# Reading a nanobody interface on a Spiroplasma citri DNA uptake protein

This site posed a mixed chemical problem. Its largely helical surface set leucine, isoleucine and valine among lysines, glutamates and serines, so a binder had to cover greasy patches while accommodating the polar groups beside them. Every structure and effect described here came from computation, and none was measured.

Target, the DNA uptake protein from Spiroplasma citri: MIQNNTKFRTFQFGGLKFTVLHKTINDDDENNNSLVLLVKINQYQILLTGDISKKIEINLLKEQLYPITLLQVPHHGSETSSSLVFLHKIMPKVCFISGEKTKRQNYPAPIVIENLKTIRCQIYFTNGK

Starting binder, a 125-residue nanobody: DVQLVESGGGLVQPGGSLRLSCAASGRTSDIIMTGWFRQAPGKEREFVVAIFWDGITRDAVSLEGRFTISRDNAKNTVYLQINSLRPEDTAVYYCASVTPEGYEKGSGYDLFNYWGQGTLVTVSS

Folding the sequences together gives this model.
């Protein structure tokens, strides 16, 4: 069952509740056009952030996103996101970083790792495709 | 701009309690988060506890819950209650805030872009 509300699109599929928290068209930075999805499975909340930057993260601070069970760390752990303020607000228990190698990017940035450790998120790396 | 002024520091006996105040003025509606930091002699400044604009609080786990933050919105004042004081709590305590500008430009705790001048807490040993 798919449900829409006045602020965000919320829908249900297969016993999962999905809420679209962000989608942007025409941002100069294509990464900020990523979908941000909150997925609820019973008591677990999973936040999928795509490649958003701090510009989008600050808008998410207004949402009721505590506690997050699992965070997909934005933008492969780019320093342009994962601010300590955002992480303190949502306090994810588990943080996964999609590890797709690019020749010219040093992700995850050391400051992002430091921030995740500061809030004691358990960090896992995935092999991206 | 935001201005922060701490008060309430002083000399206290081990096992005692103290309440610090942080009065905010200026564009206080822009504050995303207010926090307390401390700096002991010869040590780096460390995070103690913070409160978000919506009232959610977060504390440093290493401090074992002895530090409690609260806020009085009518007075634009944030408080730090320190209980069961120990000699190692001796430090200058700083109040600091994050605004959208700090959020965008800072890294780690450098996100805090407004700071008070600090108030000294001395726990006799």
């Amino acid at each position: 069952m798919i449900q829409n509300n006045t602020k965000f699109r919320t829908f249900q599929f297969g016993g999962l509740k999905f809420t679209v928290l962000h989608k942007t068209i025409n941002d100069d930075d294509e990464n900020n056009n990523s979908l941000v999805l909150l997925v609820k499975i019973n008591q677990y909340q999973i936040l999928l952030t795509g490649d958003i930057s701090k510009k989008i993260e600050i808008n998410l601070l207004k949402e009721q996103l505590y506690p997050i069970t699992l965070l997909q760390v934005p933008h492969h752990g780019s320093e342009t996101s994962s601010s300590l303020v955002f992480l303190h607000k949502i306090m994810p228990k588990v943080c996964f970083i999609s590890g797709e190698k690019t020749k010219r990017q040093n992700y995850p940035a050391p400051i992002v790792i430091e921030n995740l450790k500061t809030i004691r998120c358990q960090i896992y790396f995935t092999n991206g495709k | 701009d935001v201005q922060l002024v701490e008060s309430g520091g002083g000399l206290v006996q081990p096992g005692g309690s103290l309440r610090l105040s942080c009065a905010a003025s200026g564009r206080t509606s822009d504050i995303i988060m207010t926090g307390w930091f401390r700096q002991a002699p010869g040590k780096e400044r460390e995070f103690v506890v913070a409160i978000f604009w919506d009232g959610i609080t977060r504390d440093a786990v290493s401090l074992e819950g002895r530090f409690t933050i609260s806020r009085d919105n009518a007075k634009n004042t944030v408080y730090l209650q320190i209980n069961s004081l120990r000699p190692e709590d001796t430090a200058v305590y700083y109040c600091a805030s994050v605004t959208p500008e700090g959020y965008e430009k800072g890294s780690g705790y450098d996100l805090f872009n407004y700071w008070g001048q600090g108030t000294l807490v001395t726990v006799s040993s």

Numbering runs sequentially along each chain, with no antibody scheme. Each mutant changed one binder residue and was compared with the baseline, meaning the best design up to that point.

## CDR3 and CDR2 along the target helices

Once Y103H was made in CDR3, the predicted interaction with the target was preserved at about the baseline level. Tyr103 had packed against target Lys54, Glu57, Ile58, Ser83 and Val85, hydrogen bonding to Glu57 and Ser83. Histidine lay against Lys54, Lys55 and Ile58 without those bonds. The pose shifted and binder Ile32 and Trp53 made new contacts with target Leu61, which may have compensated. Tyrosine stayed.

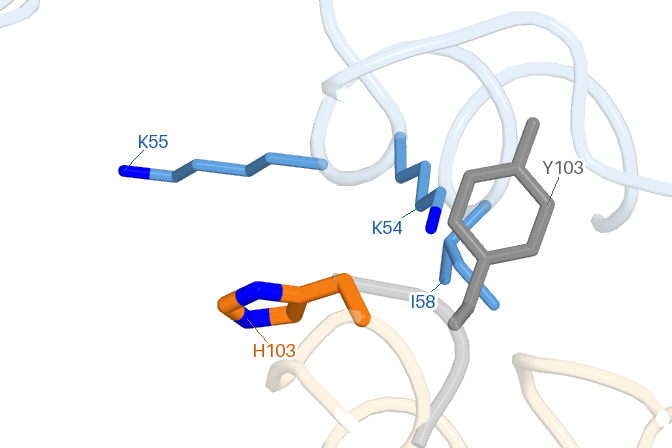
Y103H beside target Lys54, Lys55 and Ile58, with the old binder laid onto the new pose, the old side chain gray, the new one orange and target residues blue. The close-ups each come from a single predicted structure, whose polar contacts are dashed; the text follows the consensus of the predictions, so the two can differ.

According to the prediction, the R58Y mutant in CDR2 bound worse than the baseline. Arg58 had lain against target Tyr66, His88 and Met91 and hydrogen bonded to the backbone of His88 and Lys89. Tyrosine kept only the His88 packing, probably because a rigid ring could not place a donor where arginine had.

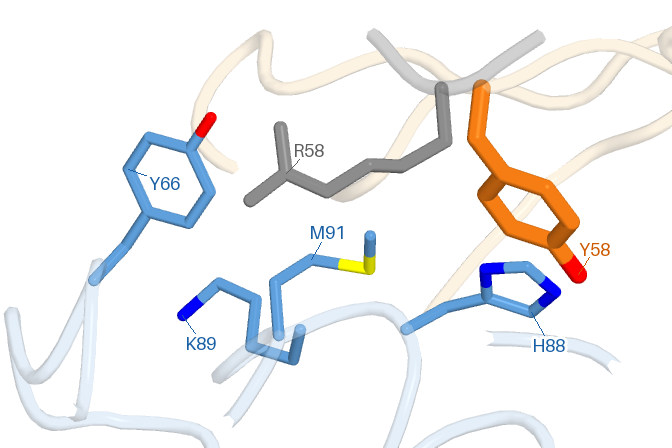
R58Y with target Tyr66, His88, Lys89 and Met91.

For R58K, computed binding was far lower. Lysine retained the positive charge and the packing on target His88 and Met91, but lost Tyr66 and the backbone hydrogen bonds. Charge alone was apparently not enough, and arginine stayed.

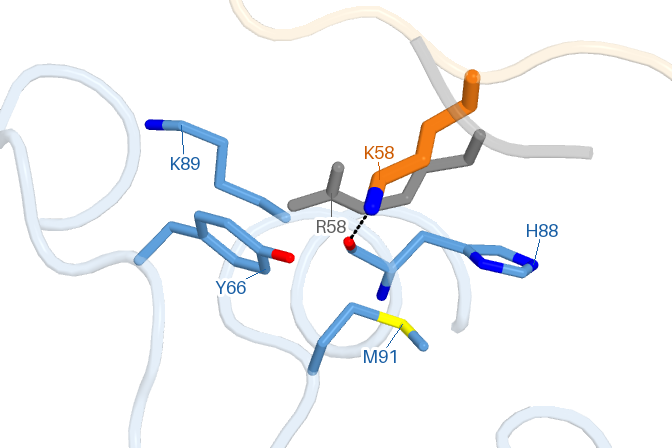
R58K with target Tyr66, His88, Lys89 and Met91.

## The middle of CDR3

With S107T in place, the modelled interaction was strengthened, and this became the baseline. Ser107 had simply rested on target Ile111. Threonine kept that contact, hydrogen bonded to the backbone of Glu79, and used its own backbone to bond with Asn115 and the Leu84 backbone. Its branched side chain may have steadied the loop in a shape suited to these bonds, although binder Tyr109 lost its hydrogen bond to target His88.

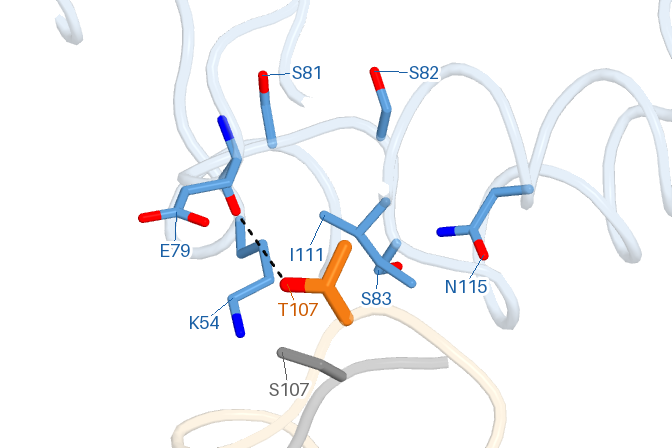
S107T among target Lys54, Glu79, Ser81, Ser82, Ser83, Ile111 and Asn115.

The K105R mutant was predicted to bind much like the baseline. Either side chain only grazed target Lys54, so exchanging one long cation for another had little to act on. Lysine was retained.

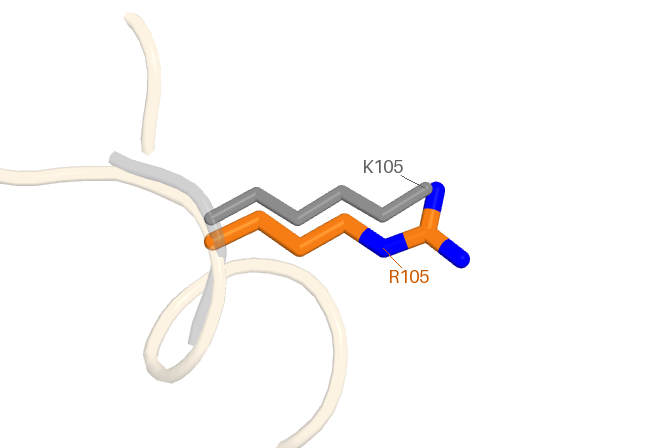
K105R, with no target residue close enough to be drawn.

## Around target Leu84 to Lys89 and the neighboring rim

For F52L in CDR2, predicted binding was lower. Phe52 had spanned target Val85, His88 and Lys89, whereas leucine no longer reached Val85. Binder Val98 lost its contact with Val85 too, suggesting that the broad ring helped hold a hydrophobic cluster together.

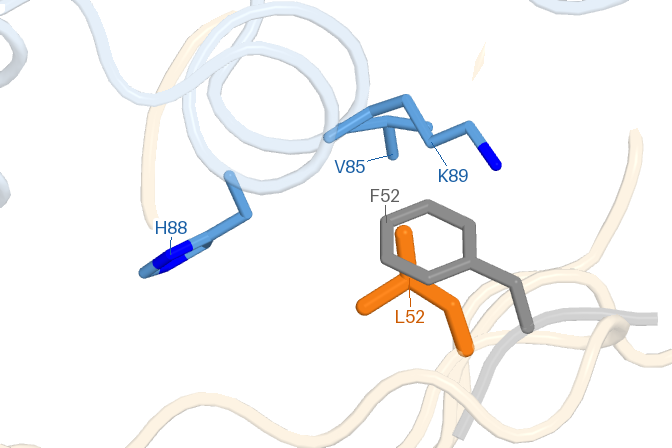
F52L with target Val85, His88 and Lys89.

Once G108E was made in CDR3, the computed interaction was severely undermined. Gly108 had sat lightly against target Leu84, Ile111 and Asn115. Glutamate found no stable partner, the pose moved, and binder Tyr103 and Gly106 lost their backbone bonds to target Lys54. A charged side chain probably fitted poorly in this partly greasy spot, or the loop needed glycine's flexibility.

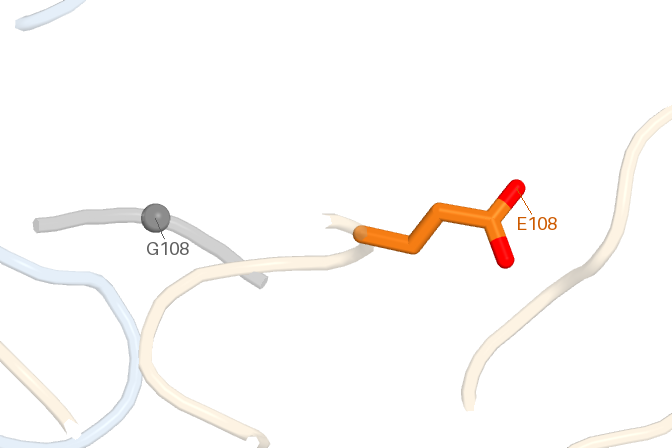
G108E, with the old binder laid onto the new pose and no target residue near enough to be drawn.

According to the prediction, R58K, now tried alongside Thr107, again bound far worse than the baseline. Lysine packed on target His88, Lys89 and Met91 and kept the bond to the Lys89 backbone. It still lacked arginine's Tyr66 contact and its bond to the His88 backbone.

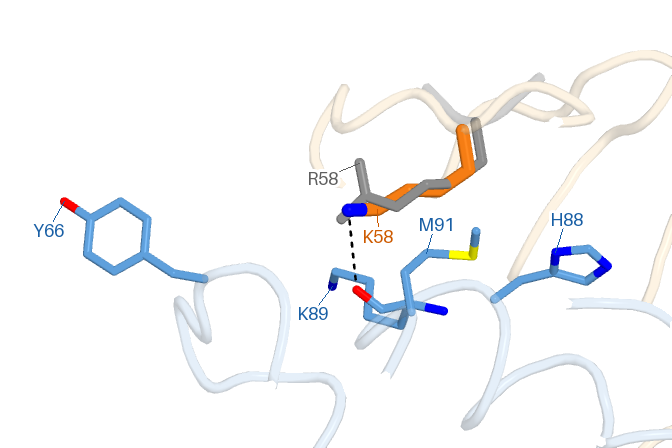
R58K in the Thr107 background, with target Tyr66, His88, Lys89 and Met91.

For W53D in CDR2, modelled binding held about steady. Trp53 had packed on target Leu61 and Lys62, while aspartate made no lasting contact, even with lysines nearby. Despite its size, the tryptophan seemed to contribute little, but the change brought no gain and was not kept.

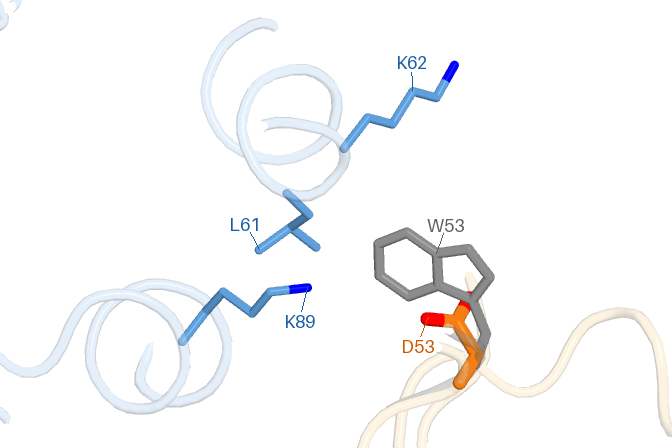
W53D with target Leu61, Lys62 and Lys89.

Once Y109L was made in CDR3, the predicted interaction was weakened. Tyr109 had rested on target Leu84 and Thr118, and leucine engaged neither consistently. Binder Thr107 also lost its bonds to the backbone of target Glu79 and Leu84, so the ring may have braced that stretch of loop.

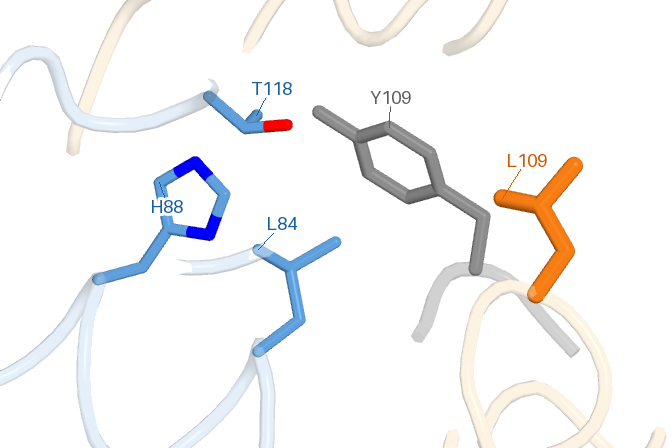
Y109L with target Leu84, His88 and Thr118.

The R58S mutant was expected to bind about as well as the baseline, and was not adopted. Serine gave up target Tyr66 and the Lys89 backbone bond, but hydrogen bonded to both the backbone and side chain of His88. Binder Met33 and Tyr109 also picked up His88 contacts. Arginine and serine both bonded to the His88 backbone, while lysine and tyrosine did not, so that bond plausibly mattered more than length or charge.

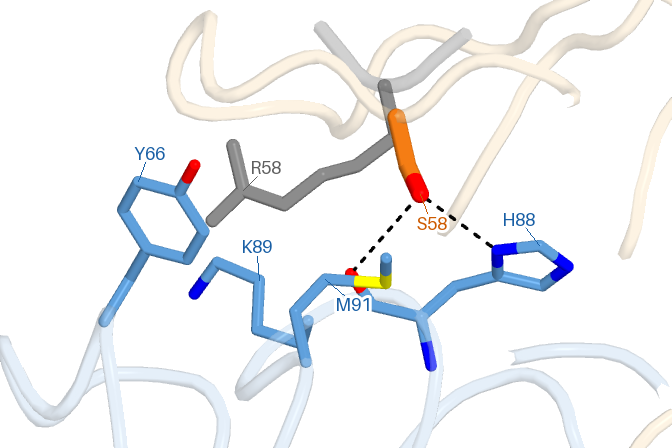
R58S with target Tyr66, His88, Lys89 and Met91.

For Y109G, computed binding was far lower. The packing on target Leu84 and Thr118 vanished, and binder Phe47 and Val98 lost contact with target His88 and Val85, respectively. New contacts from binder Tyr103 did not make up for it. Taken with the leucine result, this suggested a need for a large ring here.

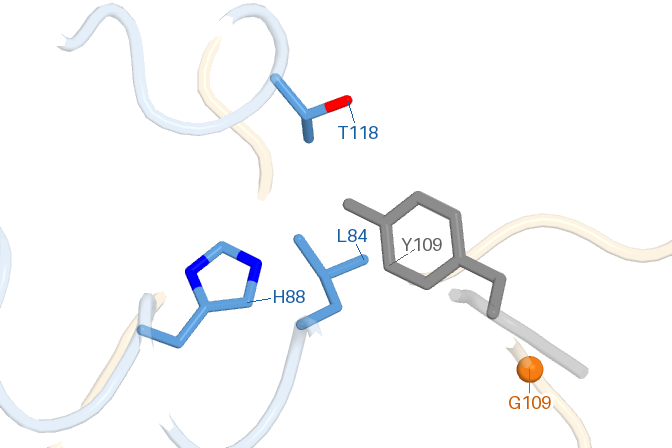
Y109G with target Leu84, His88 and Thr118.

## CDR3 between target Lys54 and Val85

Once L111A was made, the predicted interaction was strengthened, and the change joined S107T in the baseline. Binder Leu111 had packed on target Ser83, Leu84 and Val85, whereas alanine just brushed Val85. Binder Tyr103 meanwhile gained packing on target Glu57 and Leu61, while losing its backbone bond to Lys54. Removing bulk may have let the loop settle better, though the contacts did not fully explain the gain.

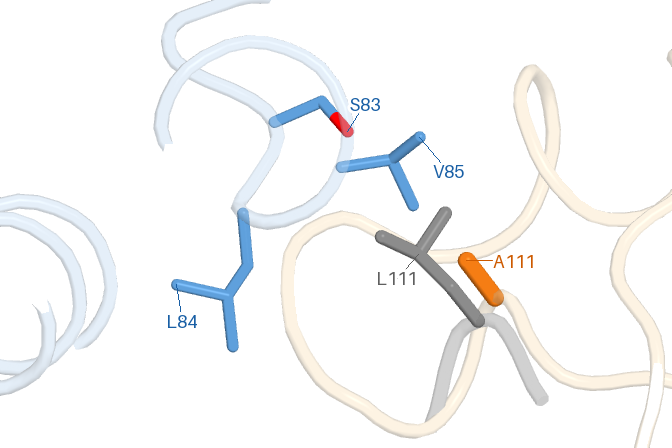
L111A with target Ser83, Leu84 and Val85.

According to the prediction, G106L bound worse than the baseline. Gly106 had only skimmed target Lys54 and Ser83. The leucine's backbone hydrogen bonded to Lys54, and binder Pro100 gained contact with target Ile58, so the contacts did not account for the drop. The loop may have preferred a conformation that came more easily to glycine.

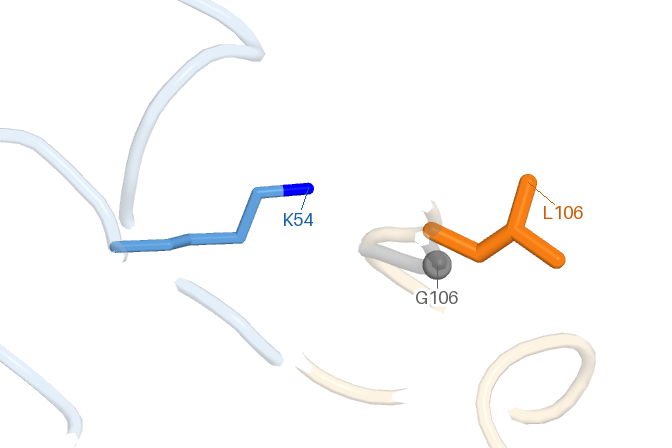
G106L beside target Lys54.

For T107F, modelled binding was lower. Phenylalanine packed widely, on target Glu79, Ser81, Ser82, Ser83, Ile111, Val112 and Asn115, and kept the backbone bonds to Leu84 and Asn115. However, it lacked the hydroxyl with which threonine had bonded to Lys54 and the Glu79 backbone. Covering polar groups with a ring that could not satisfy them was the likely cost.

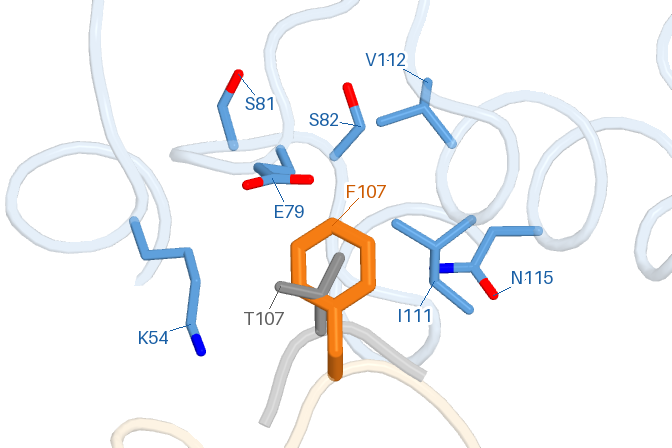
T107F among target Lys54, Glu79, Ser81, Ser82, Ile111, Val112 and Asn115.

With E104Q in place, the computed interaction was strengthened, and the change was kept. Glu104 had bonded to target Lys54 only through its own backbone, forming no salt bridge. Glutamine preserved that bond, packed on Lys54 and added hydrogen bonds to the backbone of Lys54 and Lys55. An amide can donate to backbone carbonyls where a carboxylate cannot, which probably explained the gain.

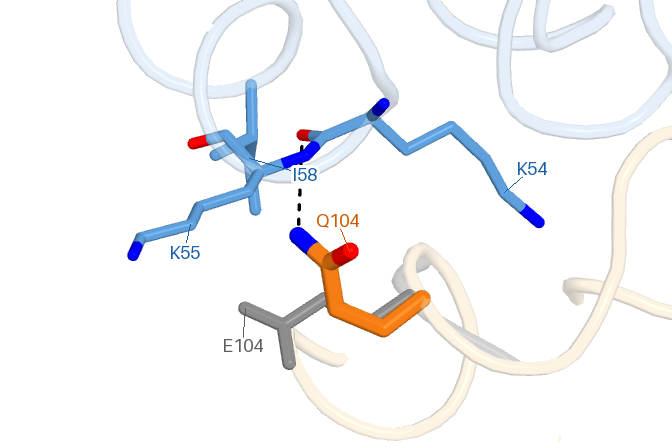
E104Q with target Lys54, Lys55 and Ile58.

## The whole interface

The best design combined S107T, L111A and E104Q. It was predicted to bind far better than the starting nanobody, with a confidently modelled interface.

Final binder: DVQLVESGGGLVQPGGSLRLSCAASGRTSDIIMTGWFRQAPGKEREFVVAIFWDGITRDAVSLEGRFTISRDNAKNTVYLQINSLRPEDTAVYYCASVTPEGYQKGTGYDAFNYWGQGTLVTVSS

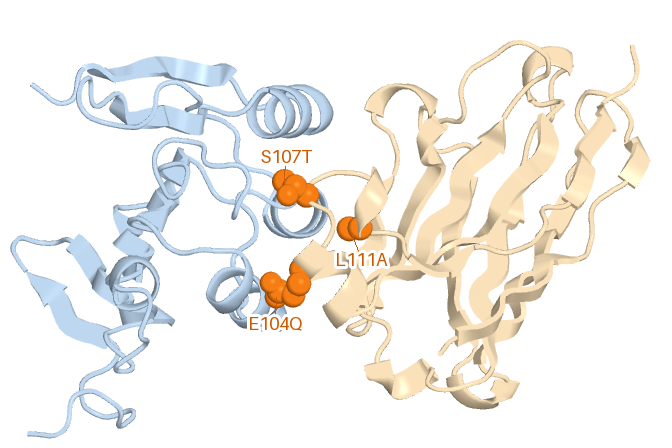
The final complex, with the target pale blue, the binder pale orange and the side chains that differ from the start as orange spheres.

For this target, the predictions favored aromatic cover at two binder positions: Phe52 over target Val85, His88 and Lys89, and Tyr109 over Leu84 and Thr118. They also favored well-placed hydrogen bonds to the target's backbone. That meant arginine or serine at binder position 58 for His88, threonine at 107 for Glu79 and Leu84, and glutamine at 104 for Lys54 and Lys55.

Small residues were preferred at binder positions 106, 108 and 111, with glycine at the first two and alanine at the last. Positions 53, 103 and 105 tolerated the single alternative tried at each. The predictions argued against lysine or tyrosine at 58, shrinking the rings at 52 or 109, leucine at 106, phenylalanine at 107 and glutamate at 108.